The target was ribosomal RNA large subunit methyltransferase E from the TACK group.

Target sequence: MPAKRQVLGDFYYREAKKRGFRSRSALKLLELARRFQIFREGDCVLDLGAAPGGWLQVARDFVGPAGRVIGVDLSEIEPLPFDNVYLVKGDVFDPSVNRKIMEIAGGPVDVVLSDLAPKFSGIHDLDHARQVELARAALKLAGTMIRPGGRMVLKLIMGSEFDKFLGEVRRMFQSVRLYKPKASRESSSEIYLVCKGLRCLSNQKP

Starting nanobody, numbered sequentially like the target: EVQLVESGGGVVQPGGSLRLSCVASRILSIDSIMAWYRQTPGNQRDWLATIIYRGSADYADSVKGRFTVSRDNAKNTVYLQMNSLRPEDTALYYCRDEQDGYWGQGTLVTVSS

Predicted starting complex, target first:
């Protein structure tokens, strides 16, 4: 079991490197994007916690040169060789950082991606509680940034607060699907929510 | 729509074992994510374990090492093997289809001498 798990982990790491991706997590998003049709050409995409940039690479491939990809992270991200990928260093939950993001976007975004995670302790229930707190913050923020009808990808861990949180997400989006990428480590408890169709919360008429 | 039917609950002494079953009314998809929860009176339903179609599973800390979730995809059935049962395991046990939010009716487990 450990040997099989280690071999699978090495495979996805090598596959990401072969394709020129900065991280194995890029393969997770690639899988989600192909399976769920998350991106359209020309989309404006915001990646929360984007370092080192693997998800930016995937998003850029799908949206093309007519789109716009914005990465935000506390850490410095090495620039990508595309003029429509924008990098913002800062705390995405800081209002001044959010203002800068919206200026770059030129309006609401089409897709928000969040692979945000706390530092995991290895204690499942604690890690779940921390992950839900972070996911809720990301969801609230994304709800102010995504255009009506837009989409979100959000990392979670299964646990006792999952049902309540999923209900919160389903009140905001018309469709929510759960998926564990094959590229996720088997030891990882992560699950992704693929959310489509952000609802118009206050008024049904434009 | 899927119906989920739990069975296998009953009365057992501390230290004993039970195996719960959850049968789905239709073939579960390759994307199916199934879970077990339990509920004691006056409390919220507590998550216990989750299993994906490929068999990878996660457990709450309170049951890790004592409970094992498994599935037989050919039979549309998910199992919860409960070993080393304790009085605090007494609860109504629910199966859930996490993908679509369907709950079973529950099966009662009582751990009592």
């Amino acid at each position: 079991m450990p040997a099989k798990r280690q071999v699978l982990g090495d495979f996805y790491y090598r596959e990401a490197k072969k394709r020129g991706f900065r991280s194995r997590s890029a393969l997770k998003l690639l899988e989600l994007a192909r399976r769920f049709q998350i991106f359209r050409e020309g989309d404006c995409v915001l990646d929360l916690g984007a370092a080192p940039g693997g998800w930016l690479q995937v998003a850029r491939d799908f949206v093309g040169p007519a789109g716009r990809v914005i990465g935000v992270d506390l850490s410095e991200i090495e620039p990508l060789p595309f003029d429509n990928v924008y990098l913002v260093k800062g705390d995405v939950f800081d209002p001044s950082v959010n203002r800068k993001i919206m200026e770059i976007a030129g309006g609401p975004v089409d897709v928000v991606l969040s692979d945000l995670a706390p530092k995991f302790s290895g204690i499942h229930d604690l890690d779940h509680a921390r992950q839900v707190e972070l996911a809720r913050a990301a969801l609230k923020l994304a709800g102010t940034m995504i255009r009506p009808g837009g989409r979100m990808v959000l990392k979670l861990i299964m646990g006792s607060e999952f049902d309540k949180f999923l209900g919160e997400v389903r009140r905001m989006f018309q469709s929510v699907r759960l998926y564990k990428p094959k590229a996720s480590r088997e030891s990882s408890s992560e699950i992704y929510l693929v959310c489509k169709g952000l609802r118009c919360l206050s008024n049904q008429k434009p | 729509e899927v119906q989920l039917v739990e069975s296998g609950g009953g009365v057992v002494q501390p230290g004993g074992s039970l195996r719960l079953s959850c049968v789905a009314s239709r073939i579960l998809s390759i994307d199916s994510i199934m879970a077990w929860y339990r509920q004691t009176p006056g409390n919220q339903r507590d998550w216990l374990a989750t299993i994906i179609y490929r068999g990878s599973a996660d457990y709450a800390d309170s049951v890790k090492g004592r409970f094992t979730v498994s599935r037989d995809n050919a039979k549309n059935t998910v199992y919860l093997q409960m070993n080393s049962l304790r009085p605090e395991d007494t609860a109504l046990y629910y199966c859930r289809d996490e993908q679509d939010g369907y709950w079973g009716q529950g099966t009662l487990v009582t751990v009592s001498s």

Structures and binding changes alike were computed by a model judging predicted interfaces, not measured.

The first mutant was E98L, in the binder's CDR3, where the glutamate lay against target M158 and F162. Predicted affinity rose, and the mutant became the parent. Leucine kept both contacts, while binder Y37 gained a hydrogen bond to target D163 and binder D58 lost one to target S189. A hydrocarbon probably suited this nonpolar patch better than an acid close to D163.

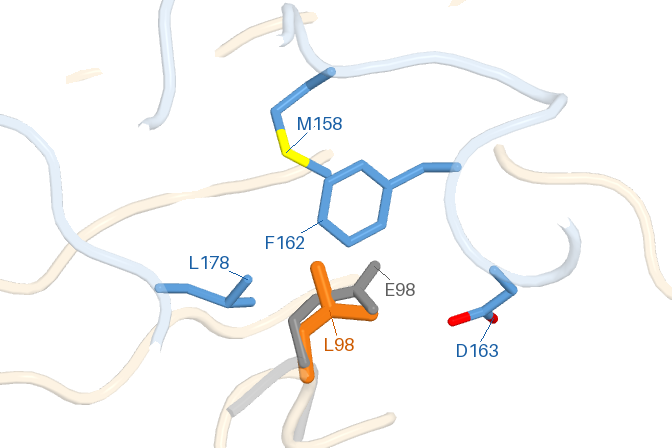
E98L beside target M158, F162 and D163, with the old side chain gray, the new one orange and target residues blue. Dashes in these pictures mark polar contacts in a single prediction; a bond that most other predictions lack is treated as absent in the text.

In D58A+L98Y, the CDR2 aspartate had rested on target S189 and the leucine on M158 and F162. This mutant scored above the parent and replaced it. A58 met target M158, while Y98 lay against F162, D163 and L166 and hydrogen-bonded to R170 through its own backbone. The ring may have covered the helix more fully, though neither edit was tested alone.

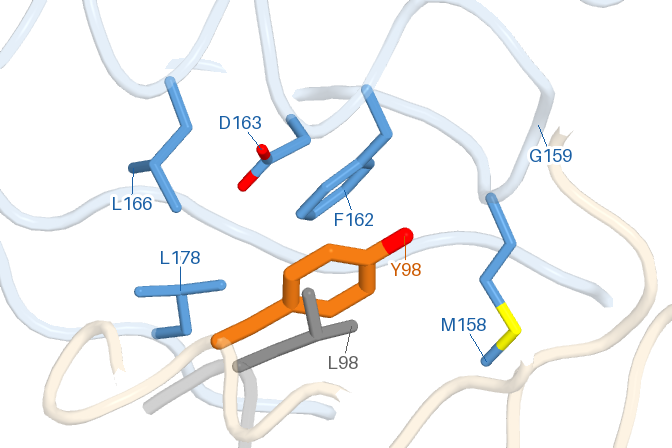
L98Y with target F162, D163 and L166.

I30V shortened a CDR1 residue that only grazed target R35. Predicted affinity was essentially unchanged, and the parent stayed. Valine grazed R35 too, so the missing methylene apparently mattered little.

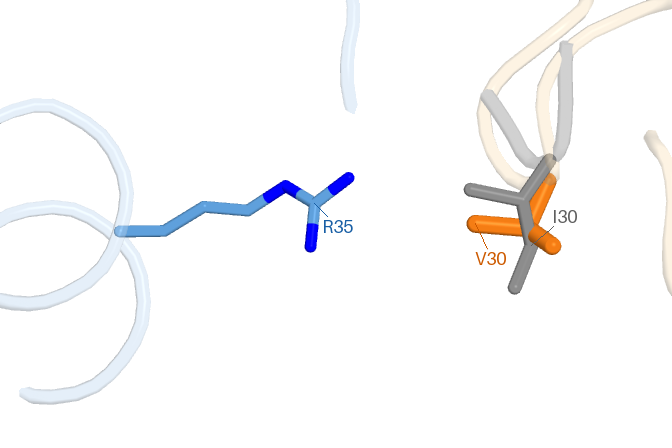
I30V next to target R35.

I52M+A57T changed two CDR2 residues: the isoleucine touched target K180, and the alanine had no steady partner. Predicted affinity increased, and both edits were carried forward. M52 reached target M158, K180, S189 and I191, whereas T57 only brushed S189. Binder I33 and Y98 also picked up M158, and binder S56 met K180. Methionine's flexible reach is the likelier explanation, but it was not isolated.

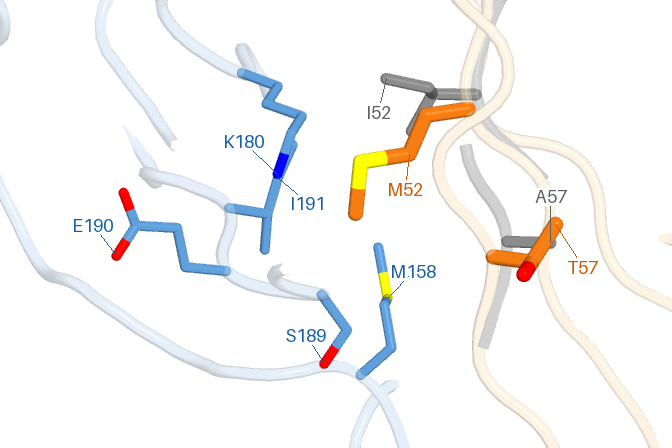
I52M+A57T with target M158, K180, S189 and I191.

Next came S56Y+Y98F. The CDR2 serine touched target K180 and hydrogen-bonded to the E186 backbone, while the tyrosine lay on M158, F162 and D163. The mutant scored far below the parent. Y56 touched K180 and E186 without that bond, and F98 traded M158 for L166. Bulk at 56, the missing hydroxyl at 98, or both could have been responsible.

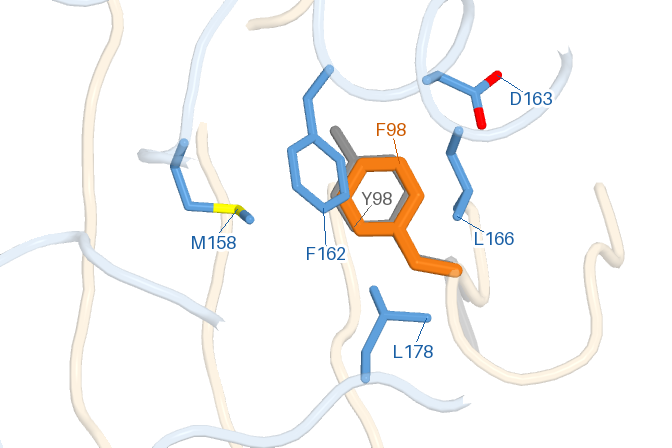
Y98F among target M158, F162, D163 and L166.

I33W enlarged a CDR1 residue nestled against target M158, L178 and I191. Predicted affinity fell sharply. The model could not place this binder reliably, leaving no contacts to interpret, but an indole was probably too large for the site.

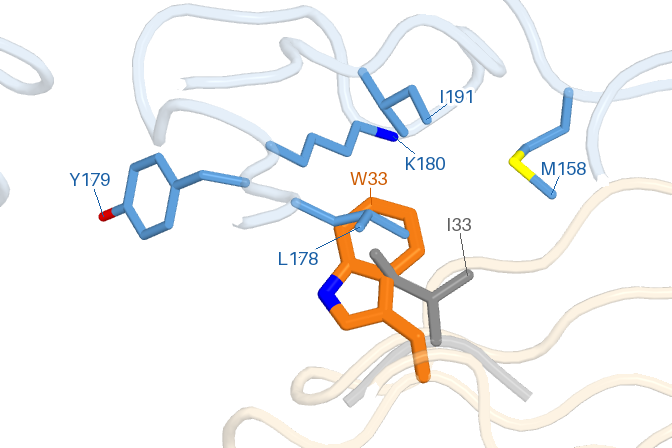
I33W with target M158, L178 and I191.

S56W replaced the serine that touched target K180 and bonded to the E186 backbone. Predicted affinity decreased. Tryptophan reached target M158, K180 and S189 and bonded to the backbone of E186 and S188, yet binder I33 lost M158, and M52 lost both M158 and S189. The ring seemed to win its contacts at the expense of its neighbors.

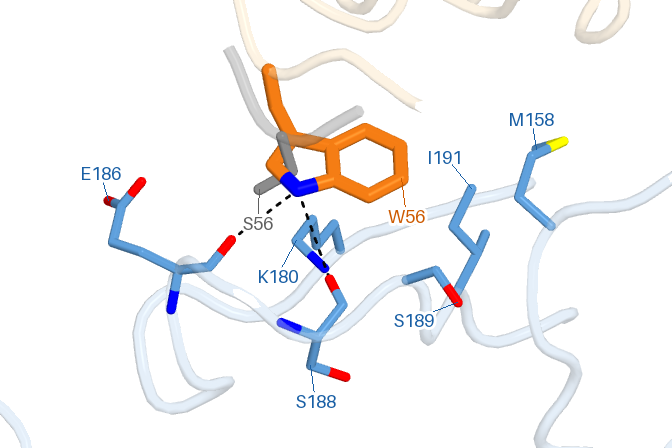
S56W with target M158, K180, E186 and S189.

D31R+S56G altered that serine together with a CDR1 aspartate that formed a salt bridge with target R35 and touched Y179. The pair scored below the parent. R31 kept Y179 but lost the bridge and sat near target R177, a likely source of repulsion. G56 bonded to E186 backbone to backbone but no longer touched K180, which may also have contributed.

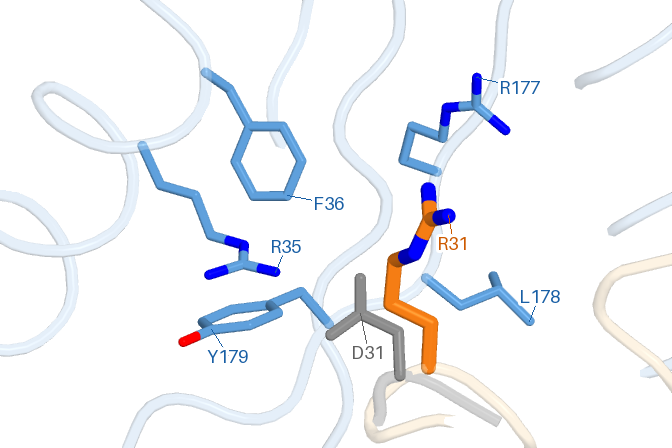
D31R near target R35, R177 and Y179.

I33W+R96Y changed the isoleucine on target M158, L178 and I191 and the CDR3 arginine that paired with D163. Predicted affinity fell steeply, and no trustworthy placement emerged. Since I33W had done the same alone, this revealed little about position 96.

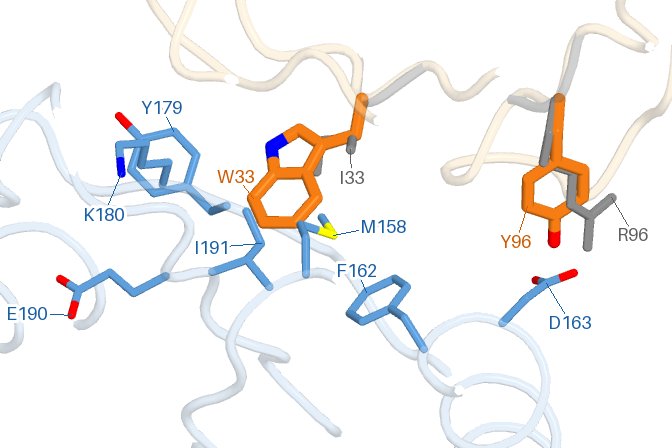
I33W+R96Y laid onto the parent's pose, with target M158, D163 and I191.

Y98M exchanged the tyrosine that covered target M158, F162 and D163 and bonded through its backbone to R170. This edit decreased predicted affinity. Methionine held only M158 and F162, and binder I33 lost M158, although D31 gained a salt bridge to target R177. Hydrophobicity alone apparently could not replace the broad ring and its polar tip.

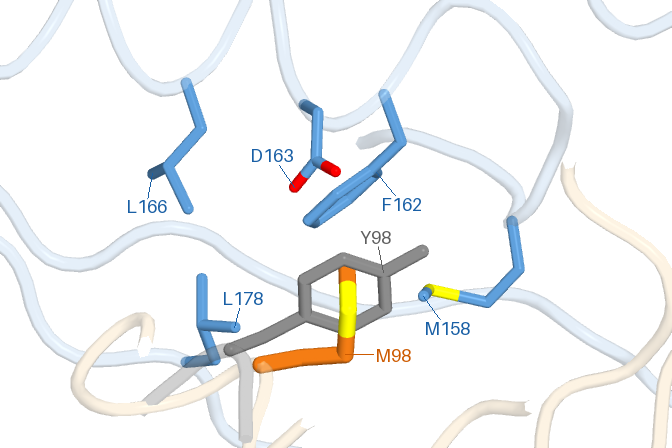
Y98M with target M158, F162 and D163.

I30V+S56Y combined edits to the isoleucine grazing target R35 and the serine beside K180 and E186. It scored below the parent. V30 still grazed R35, while Y56 moved onto target S187, S188 and S189, and binder M52 lost S189. With I30V neutral alone, the tyrosine was the probable cause. The larger drop with S56Y+Y98F therefore suggested that Y98F had carried its own cost.

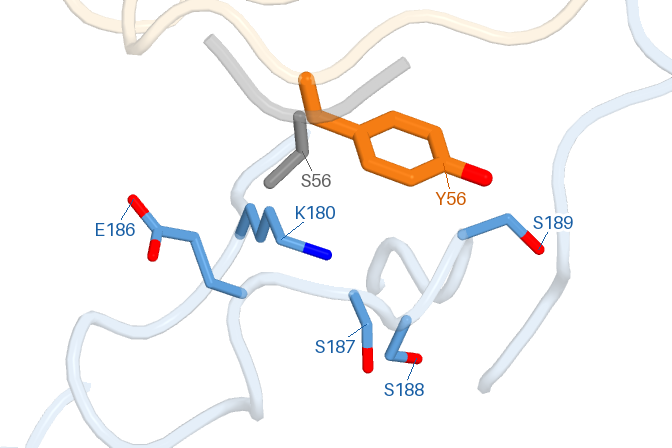
S56Y along target E186, S187, S188 and S189.

In I33Y+T50V, the isoleucine had contacted target M158, L178 and I191, and the CDR2 threonine M158. Predicted affinity fell by a large margin. Y33 kept those partners, added target Y179 and bonded to the K180 backbone, and V50 stayed on M158, though binder M52 lost I191. These contacts hardly explain so large a fall. Crowding at 33 would agree with I33W, but T50V could share the blame.

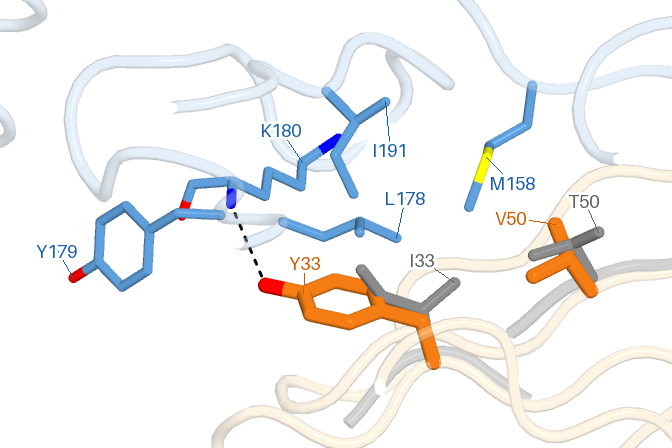
I33Y+T50V with target M158, L178, K180 and I191.

M52L+Y98Q replaced the methionine spanning target M158, K180, S189 and I191 and the tyrosine on M158, F162 and D163. The result scored far below the parent. L52 touched only K180, as isoleucine had, and Q98 made only a hydrogen bond to D163. Nonpolar coverage shrank at both sites, and the new polar bond probably could not compensate.

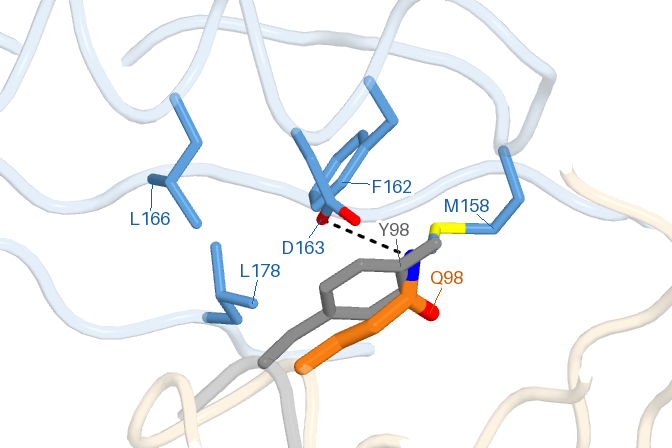
Y98Q with target M158, F162 and D163.

S56R+R96L changed the serine beside target K180 and E186 and the arginine paired with D163. Predicted affinity decreased greatly, and the binding arrangement was too uncertain to read. Leucine cannot form the salt bridge, and an arginine near K180 might be repelled, but the two effects could not be separated.

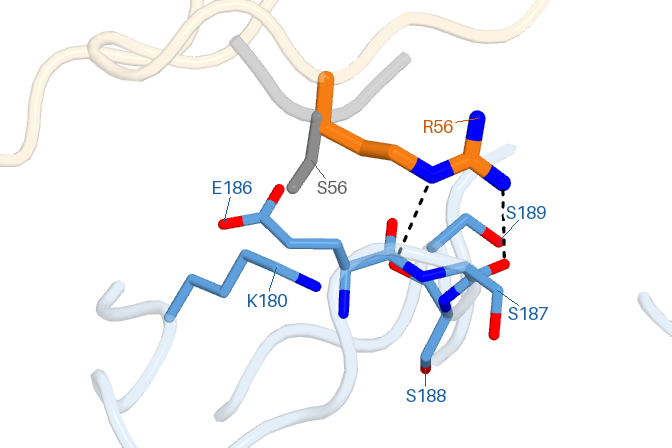
S56R with target K180, E186 and S189.

Y59W+Y98G involved a CDR2 tyrosine at the fringe of target H124 and D125, and the tyrosine covering M158, F162 and D163. It scored below the parent. W59 remained peripheral, while G98 merely skimmed target L166 and L178. Binder D31 also switched its salt bridge from target R35 to R177. Losing the ring at 98 was the likelier cost.

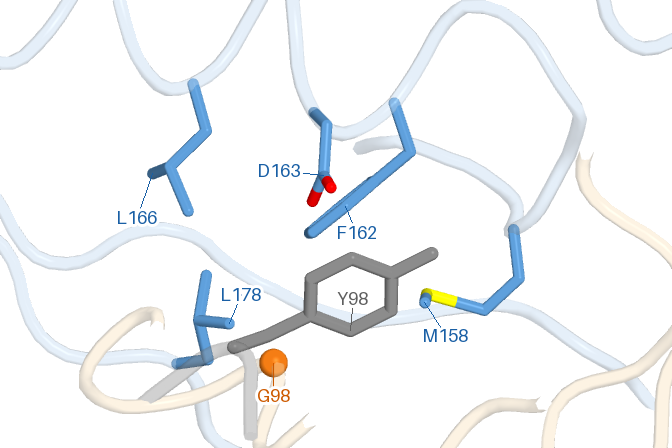
Y98G with target F162, L166 and L178.

D31T+A58P replaced the aspartate paired with target R35 and an alanine that by now only brushed H124, M158 and S189. Predicted affinity fell. Proline sat more firmly on those three, but T31 kept only target Y179. Binder G55 and S56 gained backbone bonds to the target loop, while W47 lost M158 and M52 lost I191. The missing salt bridge, a proline-induced shift in CDR2, or both may explain the fall.

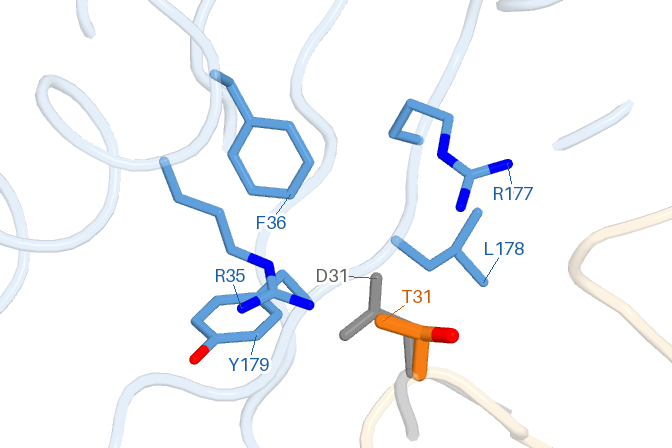
D31T near target R35 and Y179.

Y59H+Y98N changed the tyrosine bordering target H124 and D125 and the one on M158, F162 and D163. The mutant scored far below the parent. H59 only skirted H124. N98 touched F162 and bonded to D163, but target M158 lost its contacts with binder positions 33, 52 and 98. As with glutamine, an amide seemed a poor substitute for the ring, though the contacts leave unclear why both amide mutants fared worse than the glycine one.

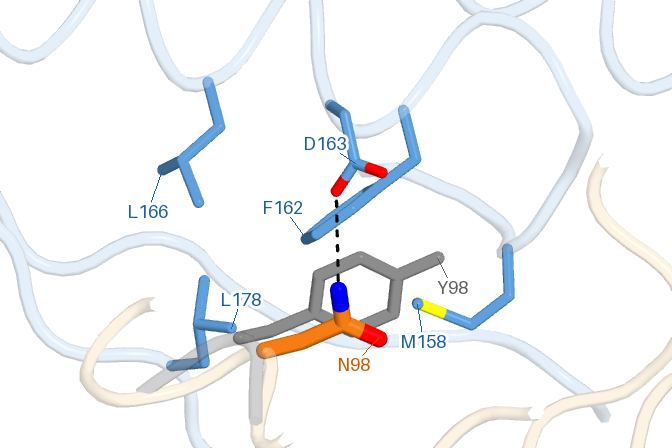
Y98N with target M158, F162 and D163.

The best design was thus the parent produced by I52M+A57T. It differed from the start by I52M+A57T+D58A+E98Y, scored far above it and had a confidently modelled interface.

Final sequence: EVQLVESGGGVVQPGGSLRLSCVASRILSIDSIMAWYRQTPGNQRDWLATIMYRGSTAYADSVKGRFTVSRDNAKNTVYLQMNSLRPEDTALYYCRDYQDGYWGQGTLVTVSS

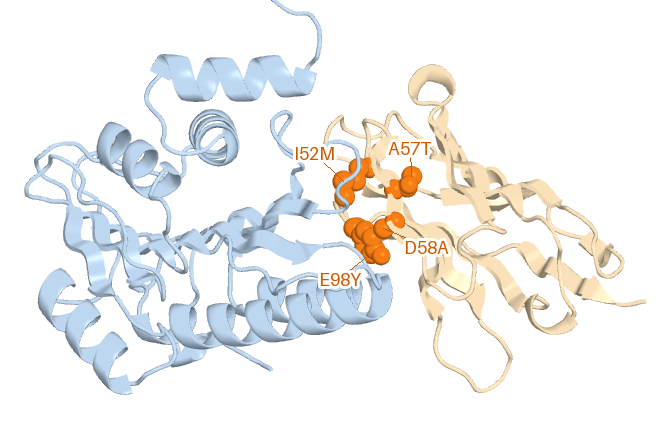
The final complex, with the target pale blue, the binder pale orange and side chains that differ from the start as orange spheres.

Overall, the predictions favored close coverage of the target's nonpolar patch around M158, F162, L178 and I191. On the binder, that meant a compact aliphatic residue at 33, a long flexible methionine at 52 and a tyrosine at 98 that also reached target D163. Binder W47 and T50 completed the packing on M158, and a small serine at 56 suited the loop around target K180 and E186.

Around this core, the favored design paired binder D31 with target R35, R96 with D163 and D100 with R177. Binder R54, D61 and Q99 bonded to the target backbone, though these three and D100 were never varied. Position 30 tolerated valine. The predictions argued against aromatics at 33, bulky residues at 56 and giving up Y98, and, less directly, against removing the charges at 31 and 96. Extra contacts were not favored when they came with weaker packing by neighboring residues.